An antibody Fv against a bacterial HPt domain

The surface this antibody covered was mostly helical, with a loop along one side and a mixture of charged, polar and nonpolar side chains. It belonged to a bacterial HPt domain-containing protein.

The target sequence was: MITVDKLNTFGANTAEGLARCFGNEALYLKLVATIPGEGNFDKLKDSIAAKDKKNAFEAAHALKGVLGNLSLTPIYTPVAEITELLRSETDMDYKSLLGTILEKKDELSRLCAD

The starting Fv was: VH: EVQLVQSGAEVKKPGASVKVSCKASGYTFTNTYLYWVRQAPGQGLEWIGEIWLKDGKKNFNEKFKSRATLTVDTSTSTAYLELSSLRSEDTAVYYCARINGESYWGQGTLVTVSS VL: DIQMTQSPSSLSASVGDRVTITCKASQNVFFTLAWFQQKPGKAPKGLIYSPGYLFSGVPSRFSGSGSGTDFTLTISSLQPEDFATYYCQQKHDGKWTFGQGTKVEIK

Here is the predicted structure of the unmutated complex.
């Protein structure tokens, strides 16, 4: 079971995340537990592999929103970065930044599974 | 028991600034946001911005971002909204609120901007 | 900015009626939808958040539902003290937008 303490160790700003849920801890933890299964991670990965910057941006932007609502800083930060790079259509290799995003998502997934 | 007590009504001329205070009654400082909302006469609610009481992190309605300043004084448990370059359309009741499972609102501060 | 549109702008109903107010967001606001009640001359009061949880002290005749862009506030049996204006509010990405309000008048 995911806990506030485990999320703090992960690097989430749980005090802010709880405040965004108006102090409802059970709701906050429930919503956090849905993040590993968020389909926009796969959409982002697939769109980057296909060099489809428009769909990659849409996926990253959606992820940024939901991660920000829950203050999941370790995933939010690289997602926010890739979102801005994709918004400006920057011509670069996104593989490293995508790798960081997916690594942090998998770390959260393991915390939720325990 | 949380109470939010706001400063009294203000009358200002266009171009001036106003600073509204919001004092928590007793010691109720927690890890939460303080929200600022206003309501023009006969109109709906409008969010101005918010401040994280512990570290001063702020989010603003873009409409107010260039004119609004949010601060907190933790030693007095008092938050402040300062709105500069006032116009007649800034005439409104200004509310502070703490919302964390319970909904605590200040009594409101009427700011009137008239020539 | 995310725009929130409420329907209807006003309504009249009798004590005991079931009242439904809708709120439509211009884009997905996820779970961040809340409802506030305001009586004349008073500060707003939180009713519902995220979008089906009651704030403390709110009677169970109030309920909220919906997701994404379409949300509903329901009062299952209107009481005289429910005469008020109701506002939906979204908080996606840390920025609030209120709907224009729905005035409920009790006949």
């Amino acid at each position: 079971m995911i806990t506030v303490d485990k999320l703090n160790t992960f690097g989430a700003n749980t005090a802010e995340g709880l405040a965004r849920c108006f102090g409802n801890e059970a709701l906050y933890l429930k919503l956090v537990a849905t993040i590993p299964g968020e389909g926009n991670f796969d959409k982002l990965k697939d769109s980057i592999a296909a060099k489809d910057k428009k769909n990659a941006f849409e996926a990253a932007h959606a992820l940024k929103g939901v991660l920000g609502n829950l203050s999941l800083t370790p995933i939010y930060t690289p997602v926010a970065e890739i979102t801005e790079l994709l918004r400006s259509e920057t011509d670069m290799d996104y593989k490293s930044l995508l790798g960081t995003i997916l690594e942090k998502k998998d770390e959260l997934s393991r915390l939720c599974a325990d | 028991e949380v109470q939010l007590v706001q400063s009294g009504a203000e009358v200002k001329k266009p171009g001036a600034s106003v600073k509204v205070s919001c004092k928590a009654s007793g010691y109720t400082f927690t890890n939460t946001y303080l929200y600022w909302v206003r309501q023009a006469p006969g109109q709906g609610l409008e969010w101005i911005g918010e401040i994280w009481l512990k570290d001063g992190k702020k989010n603003f309605n873009e409409k107010f971002k260039s004119r609004a300043t949010l601060t907190v004084d933790t030693s007095t448990s008092t938050a402040y909204l300062e709105l500069s370059s006032l116009r007649s359309e800034d005439t409104a009741v200004y509310y502070c609120a703490r919302i964390n499972g319970e909904s605590y609102w200040g009594q409101g501060t009427l700011v009137t901007v008239s020539s | 900015d995310i725009q929130m549109t409420q329907s209807p702008s006003s309504l009249s109903a009798s004590v005991g009626d079931r009242v439904t107010i809708t709120c439509k967001a211009s884009q997905n606001v996820f779970f961040t939808l809340a409802w506030f009640q305001q009586k004349p001359g008073k500060a707003p009061k939180g009713l519902i958040y995220s979008p089906g949880y009651l704030f403390s002290g709110v009677p169970s005749r109030f309920s909220g539902s919906g997701s994404g862009t379409d949300f509903t506030l329901t009062i299952s049996s209107l009481q005289p003290e429910d005469f008020a204006t109701y506002y939906c509010q979204q908080k996606h990405d840390g920025k609030w937008t209120f709907g224009q309000g729905t005035k409920v008048e009790i006949k």

Every structure and outcome here was computed, with effects on binding judged from models of the complex rather than measured. Numbering runs sequentially along each chain, not by an antibody scheme. Binder residues are labelled heavy-chain or light-chain, and all others are the target's.

At the start, the heavy chain lay over Ala15, Glu16 and Ala19, the light chain reached Leu31, Val66 and Asn69, and both met at Phe22. Each round was compared with the working design, the best so far.

The first round, heavy-chain N31E + K57Y, was predicted to weaken binding. Heavy-chain Asn31 in CDR-H1 had rested against Ala15, and heavy-chain Lys57 in CDR-H2 had formed a salt bridge with Glu16. Neither replacement kept a steady contact. Losing the charge pair was a plausible cause, though the two effects could not be separated.

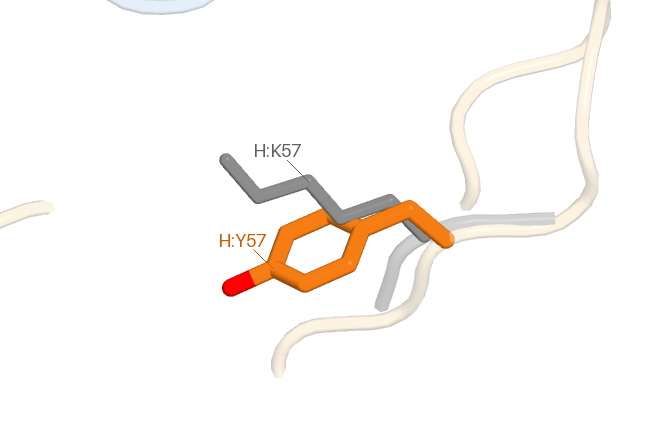
Heavy-chain K57Y, with the old binder overlaid on the new pose, the old side chain gray and the new orange; target residues, blue in close-ups, are too distant to appear here. These views use one predicted model apiece and draw its polar contacts as dashes; a bond that most other predictions lack is treated as absent in the text.

Heavy-chain Y33R, in CDR-H1, left predicted binding about the same. Tyrosine had hydrogen-bonded to Glu16 and touched Ala19. Arginine still touched Ala19, formed a salt bridge with Glu16 and bonded to the backbone of Ala15. Perhaps a second positive partner offered Glu16 little, and the tyrosine stayed.

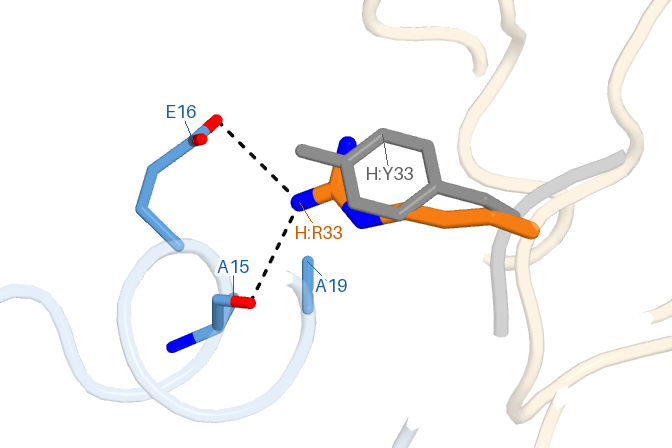
Heavy-chain Y33R beside Ala15, Glu16 and Ala19, with the old binder overlaid on the new pose.

The calculation was indifferent to light-chain Y49L, a framework substitution. Leucine kept the tyrosine's packing against Phe22 and Asn24 and reached Leu27, but could not hydrogen-bond to Asn24. Elsewhere, Phe22 gained aromatic neighbours while light-chain Phe31 lost contacts. These changes may have cancelled, and leucine was not adopted.

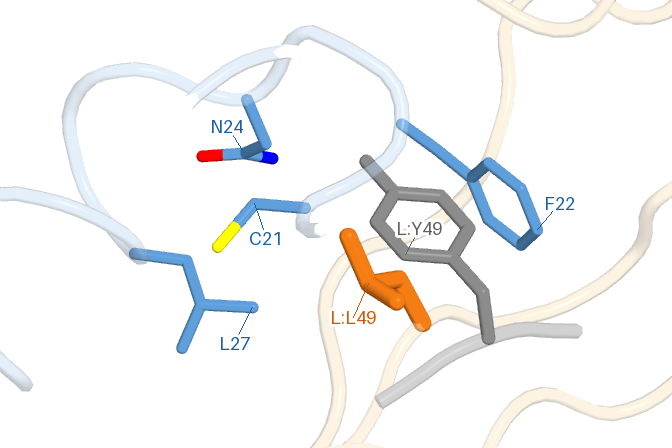
Light-chain Y49L with Cys21, Phe22, Asn24 and Leu27.

Light-chain F30L, in CDR-L1, brought a predicted loss. Leucine touched Val66, as phenylalanine had, and also Asn69, so the contacts alone did not explain the result. A flat ring may cover this helix better than a branched side chain.

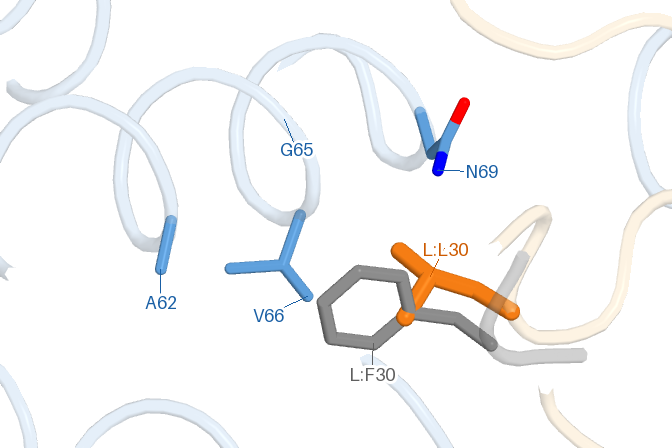
Light-chain F30L near Ala62, Gly65, Val66 and Asn69.

Round five combined heavy-chain G101Q + light-chain F30Y and was predicted to strengthen binding. In CDR-H3, glutamine preserved the glycine's backbone hydrogen bond with Phe22 and added packing against Asn24. The light-chain tyrosine stayed on Val66, extended over Gly65 and hydrogen-bonded to the backbone of Ala62. Either or both could have been responsible, and both entered the working design.

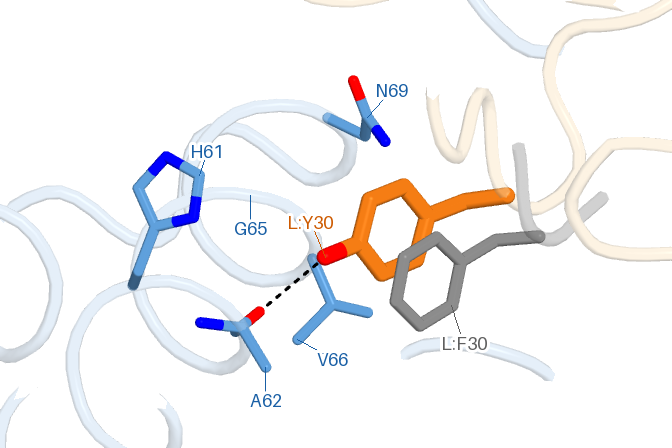
Light-chain F30Y with Ala62, Gly65 and Val66.

Heavy-chain I99R, in CDR-H3, was strongly disfavored by the calculation. Isoleucine had given Phe22 a nonpolar partner. Arginine also reached that ring but pressed against Arg20, bringing two positive charges together, a likely source of repulsion. Light-chain Tyr30 also lost its contacts with Ala62 and Gly65.

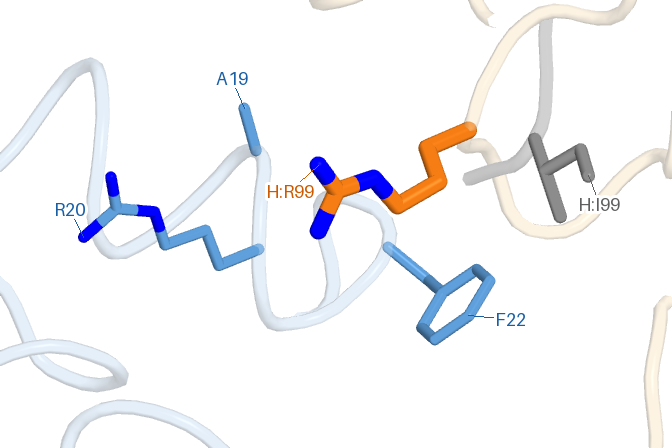
Heavy-chain I99R near Ala19, Arg20 and Phe22, with the old binder overlaid on the new pose.

With light-chain F31W, in CDR-L1, the prediction hardly moved. Tryptophan retained the phenylalanine's contacts with Cys21, Leu31, Asn69 and Leu70 and added Arg20, while light-chain Tyr30 lost its bond to Ala62. The site apparently accepted a larger ring without rewarding it, so phenylalanine remained.

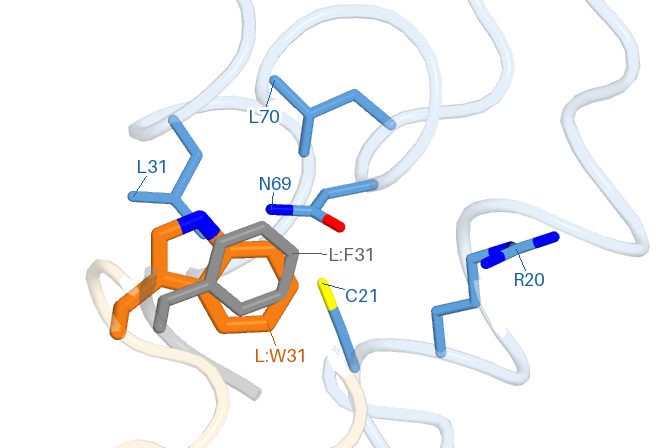
Light-chain F31W among Arg20, Cys21, Leu31, Asn69 and Leu70.

Next, heavy-chain Q101Y was predicted to impair binding. The backbone bond with Phe22 survived, but the packing against Asn24 disappeared, and new light-chain contacts with Arg20 did not compensate. Flexible glutamine may fit this loop more easily than a rigid ring, and it was retained.

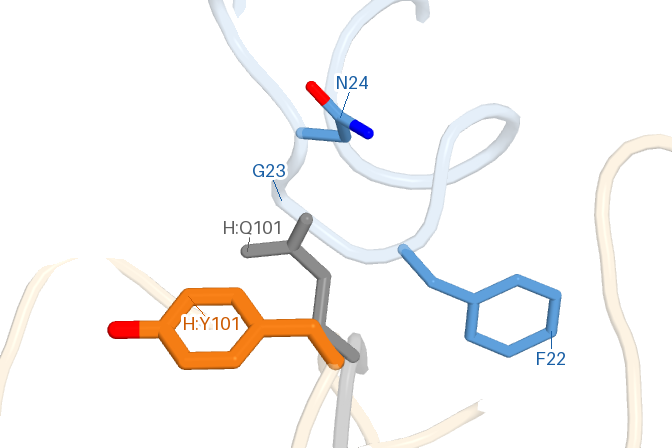
Heavy-chain Q101Y beside Phe22, Gly23 and Asn24.

Light-chain K91Y, in CDR-L3, gave a predicted gain. Lysine had lain against Arg20, another positive residue. Tyrosine instead packed against Phe22, and its backbone hydrogen-bonded to Asn69. Heavy-chain Tyr33 picked up a hydrogen bond to Arg20, although light-chain Tyr30 and Phe31 gave up some contacts. Removing a like charge and covering Phe22 probably both helped, and the substitution was carried forward.

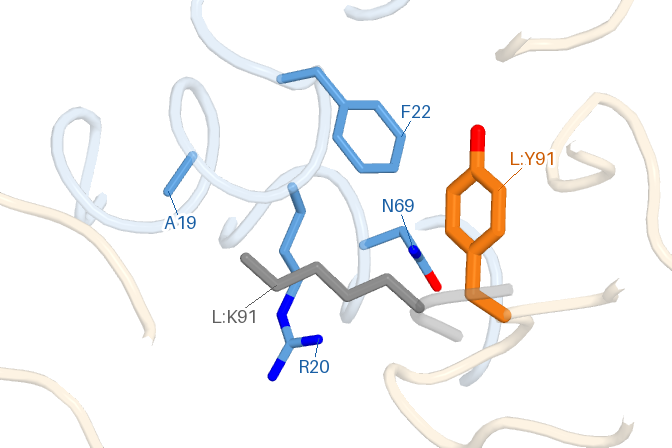
Light-chain K91Y with Arg20, Phe22 and Asn69.

On this background, heavy-chain I99R was predicted to weaken binding. Where isoleucine had touched Phe22 alone, arginine also crowded Arg20. That target residue lost its salt bridge with heavy-chain Glu50 and now lay near positive heavy-chain Lys57, while light-chain Tyr30 lost its hold on Glu38. The added charge seemed to upset the arrangement around Arg20.

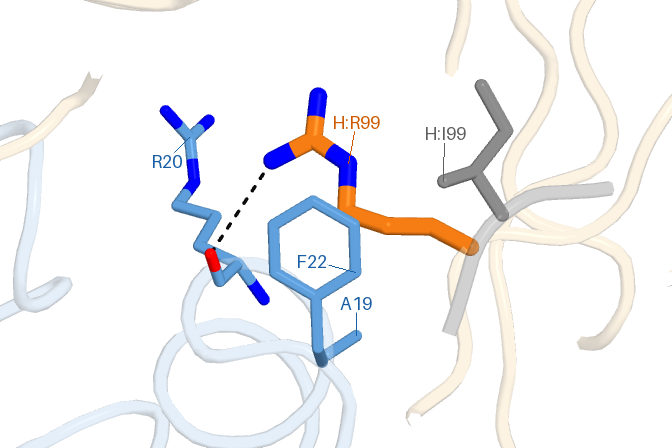
Heavy-chain I99R with Ala19, Arg20 and Phe22.

Heavy-chain N100G, in CDR-H3, was neutral in the calculation. Asparagine and glycine alike only grazed Phe22, suggesting that this side chain contributed little by then. Heavy-chain Gln101 lost a hydrogen bond to the backbone of Gly23, and the working design stood.

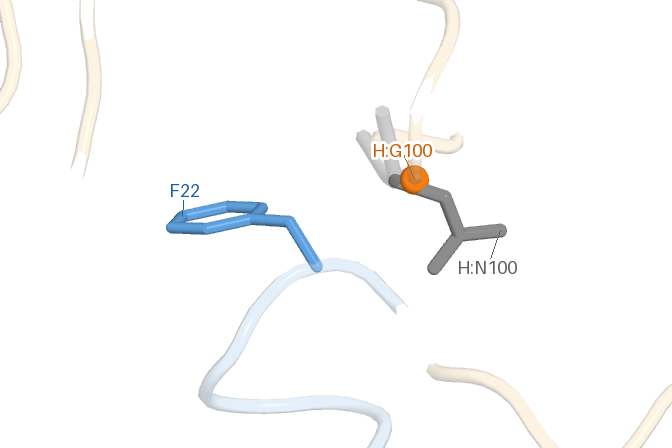
Heavy-chain N100G next to Phe22.

Heavy-chain W52F, in CDR-H2, made no clear difference to predicted binding. Both rings lay against Ala15, Glu16 and Ala19, so the smaller one was apparently enough for this patch of helix. Tryptophan was kept.

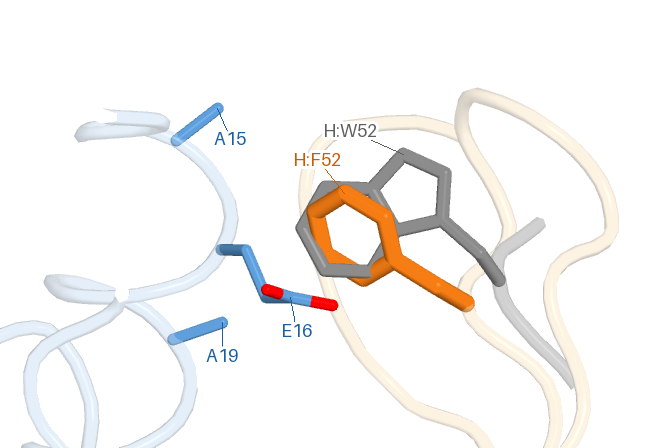
Heavy-chain W52F over Ala15, Glu16 and Ala19.

In round thirteen, light-chain H92F was favored by the calculation. This CDR-L3 histidine had by then touched only Gly65, whereas phenylalanine spanned Ala62, Gly65 and Val66. Small residues leave a helix face open, which probably suited the broader nonpolar ring. It joined the working design.

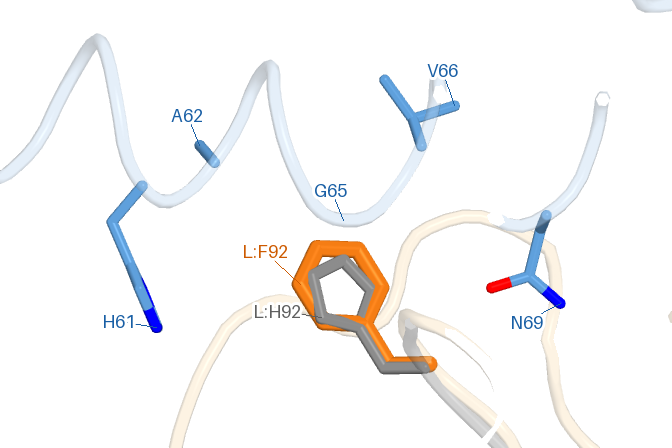
Light-chain H92F against Ala62, Gly65 and Val66.

Heavy-chain I99R + light-chain T32F produced a predicted loss. Replacing isoleucine again put a positive charge by Arg20. In CDR-L1, phenylalanine added Val66 to the threonine's contact with Asn69, but light-chain Phe31 lost Val66 and Leu70. The pair did not reveal what phenylalanine would do alone.

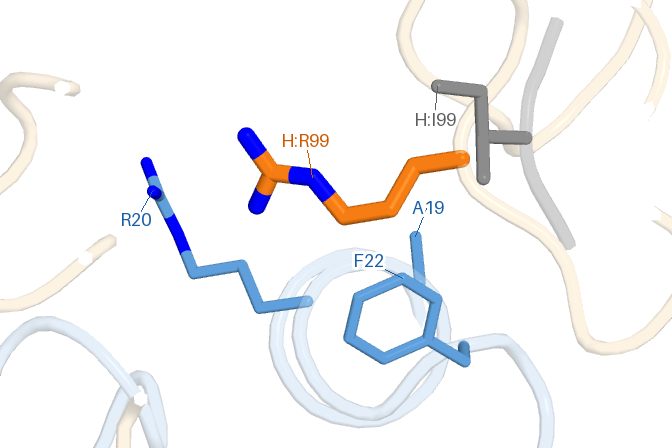
Heavy-chain I99R, from the paired substitution, near Ala19, Arg20 and Phe22.

Heavy-chain I99R by itself, on the same working design, was predicted to impair binding. Arginine kept the isoleucine's contact with Phe22 but sat close to Arg20, and the backbones of light-chain Asp93 and Gly94 lost their hydrogen bonds to Asn69. Trouble around Arg20 was the common thread on every background, so isoleucine stayed.

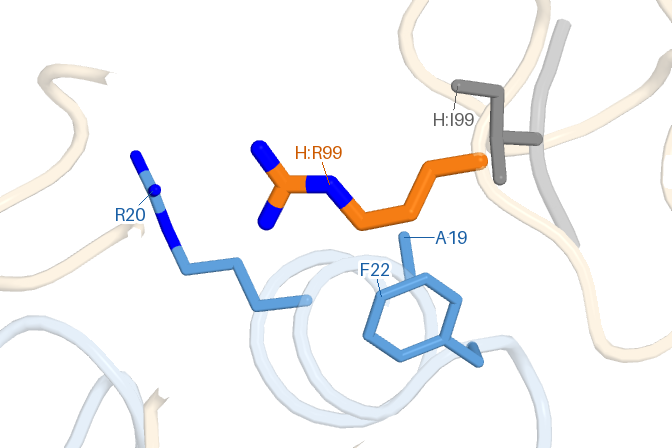
Heavy-chain I99R alone, beside Ala19, Arg20 and Phe22.

The best design overall carried heavy-chain G101Q and light-chain F30Y + K91Y + H92F. It showed a large predicted gain over the start, with a confidently modelled interface in which light-chain Tyr30 now hydrogen-bonded to Glu38 and Asn40.

Its sequence was: VH: EVQLVQSGAEVKKPGASVKVSCKASGYTFTNTYLYWVRQAPGQGLEWIGEIWLKDGKKNFNEKFKSRATLTVDTSTSTAYLELSSLRSEDTAVYYCARINQESYWGQGTLVTVSS VL: DIQMTQSPSSLSASVGDRVTITCKASQNVYFTLAWFQQKPGKAPKGLIYSPGYLFSGVPSRFSGSGSGTDFTLTISSLQPEDFATYYCQQYFDGKWTFGQGTKVEIK

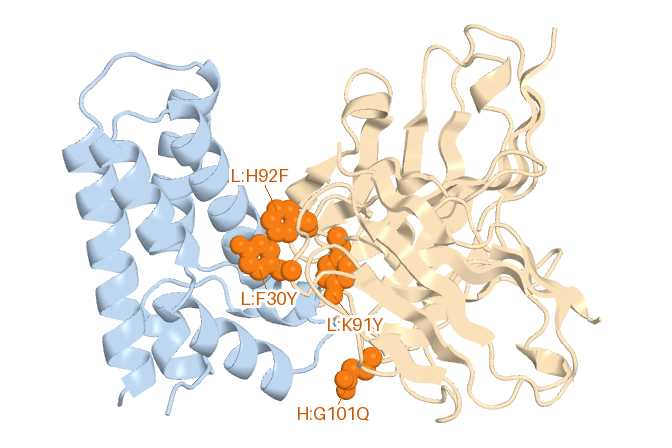
The final complex, with the target pale blue, the binder pale orange and side chains that differ from the start as orange spheres.

What did this target want? Around Phe22, the predictions favored uncharged packing from heavy-chain Ile99 and light-chain Tyr91, supported by light-chain Tyr49 and Phe55, with heavy-chain Gln101 following the adjacent loop. Along the helix bearing Ala62, Gly65 and Val66, they favored aromatic rings at light-chain 30 and 92, while the CDR-L3 backbone held Asn69. Either ring tried served at light-chain 31 and heavy-chain 52. The modelled charge pairs worth preserving were heavy-chain Lys57 with Glu16, heavy-chain Glu50 with Arg20, and light-chain Asp93 with Lys64. The predictions argued against leucine at light-chain 30, tyrosine at heavy-chain 101 and, most consistently, a positive side chain next to the target's Arg20.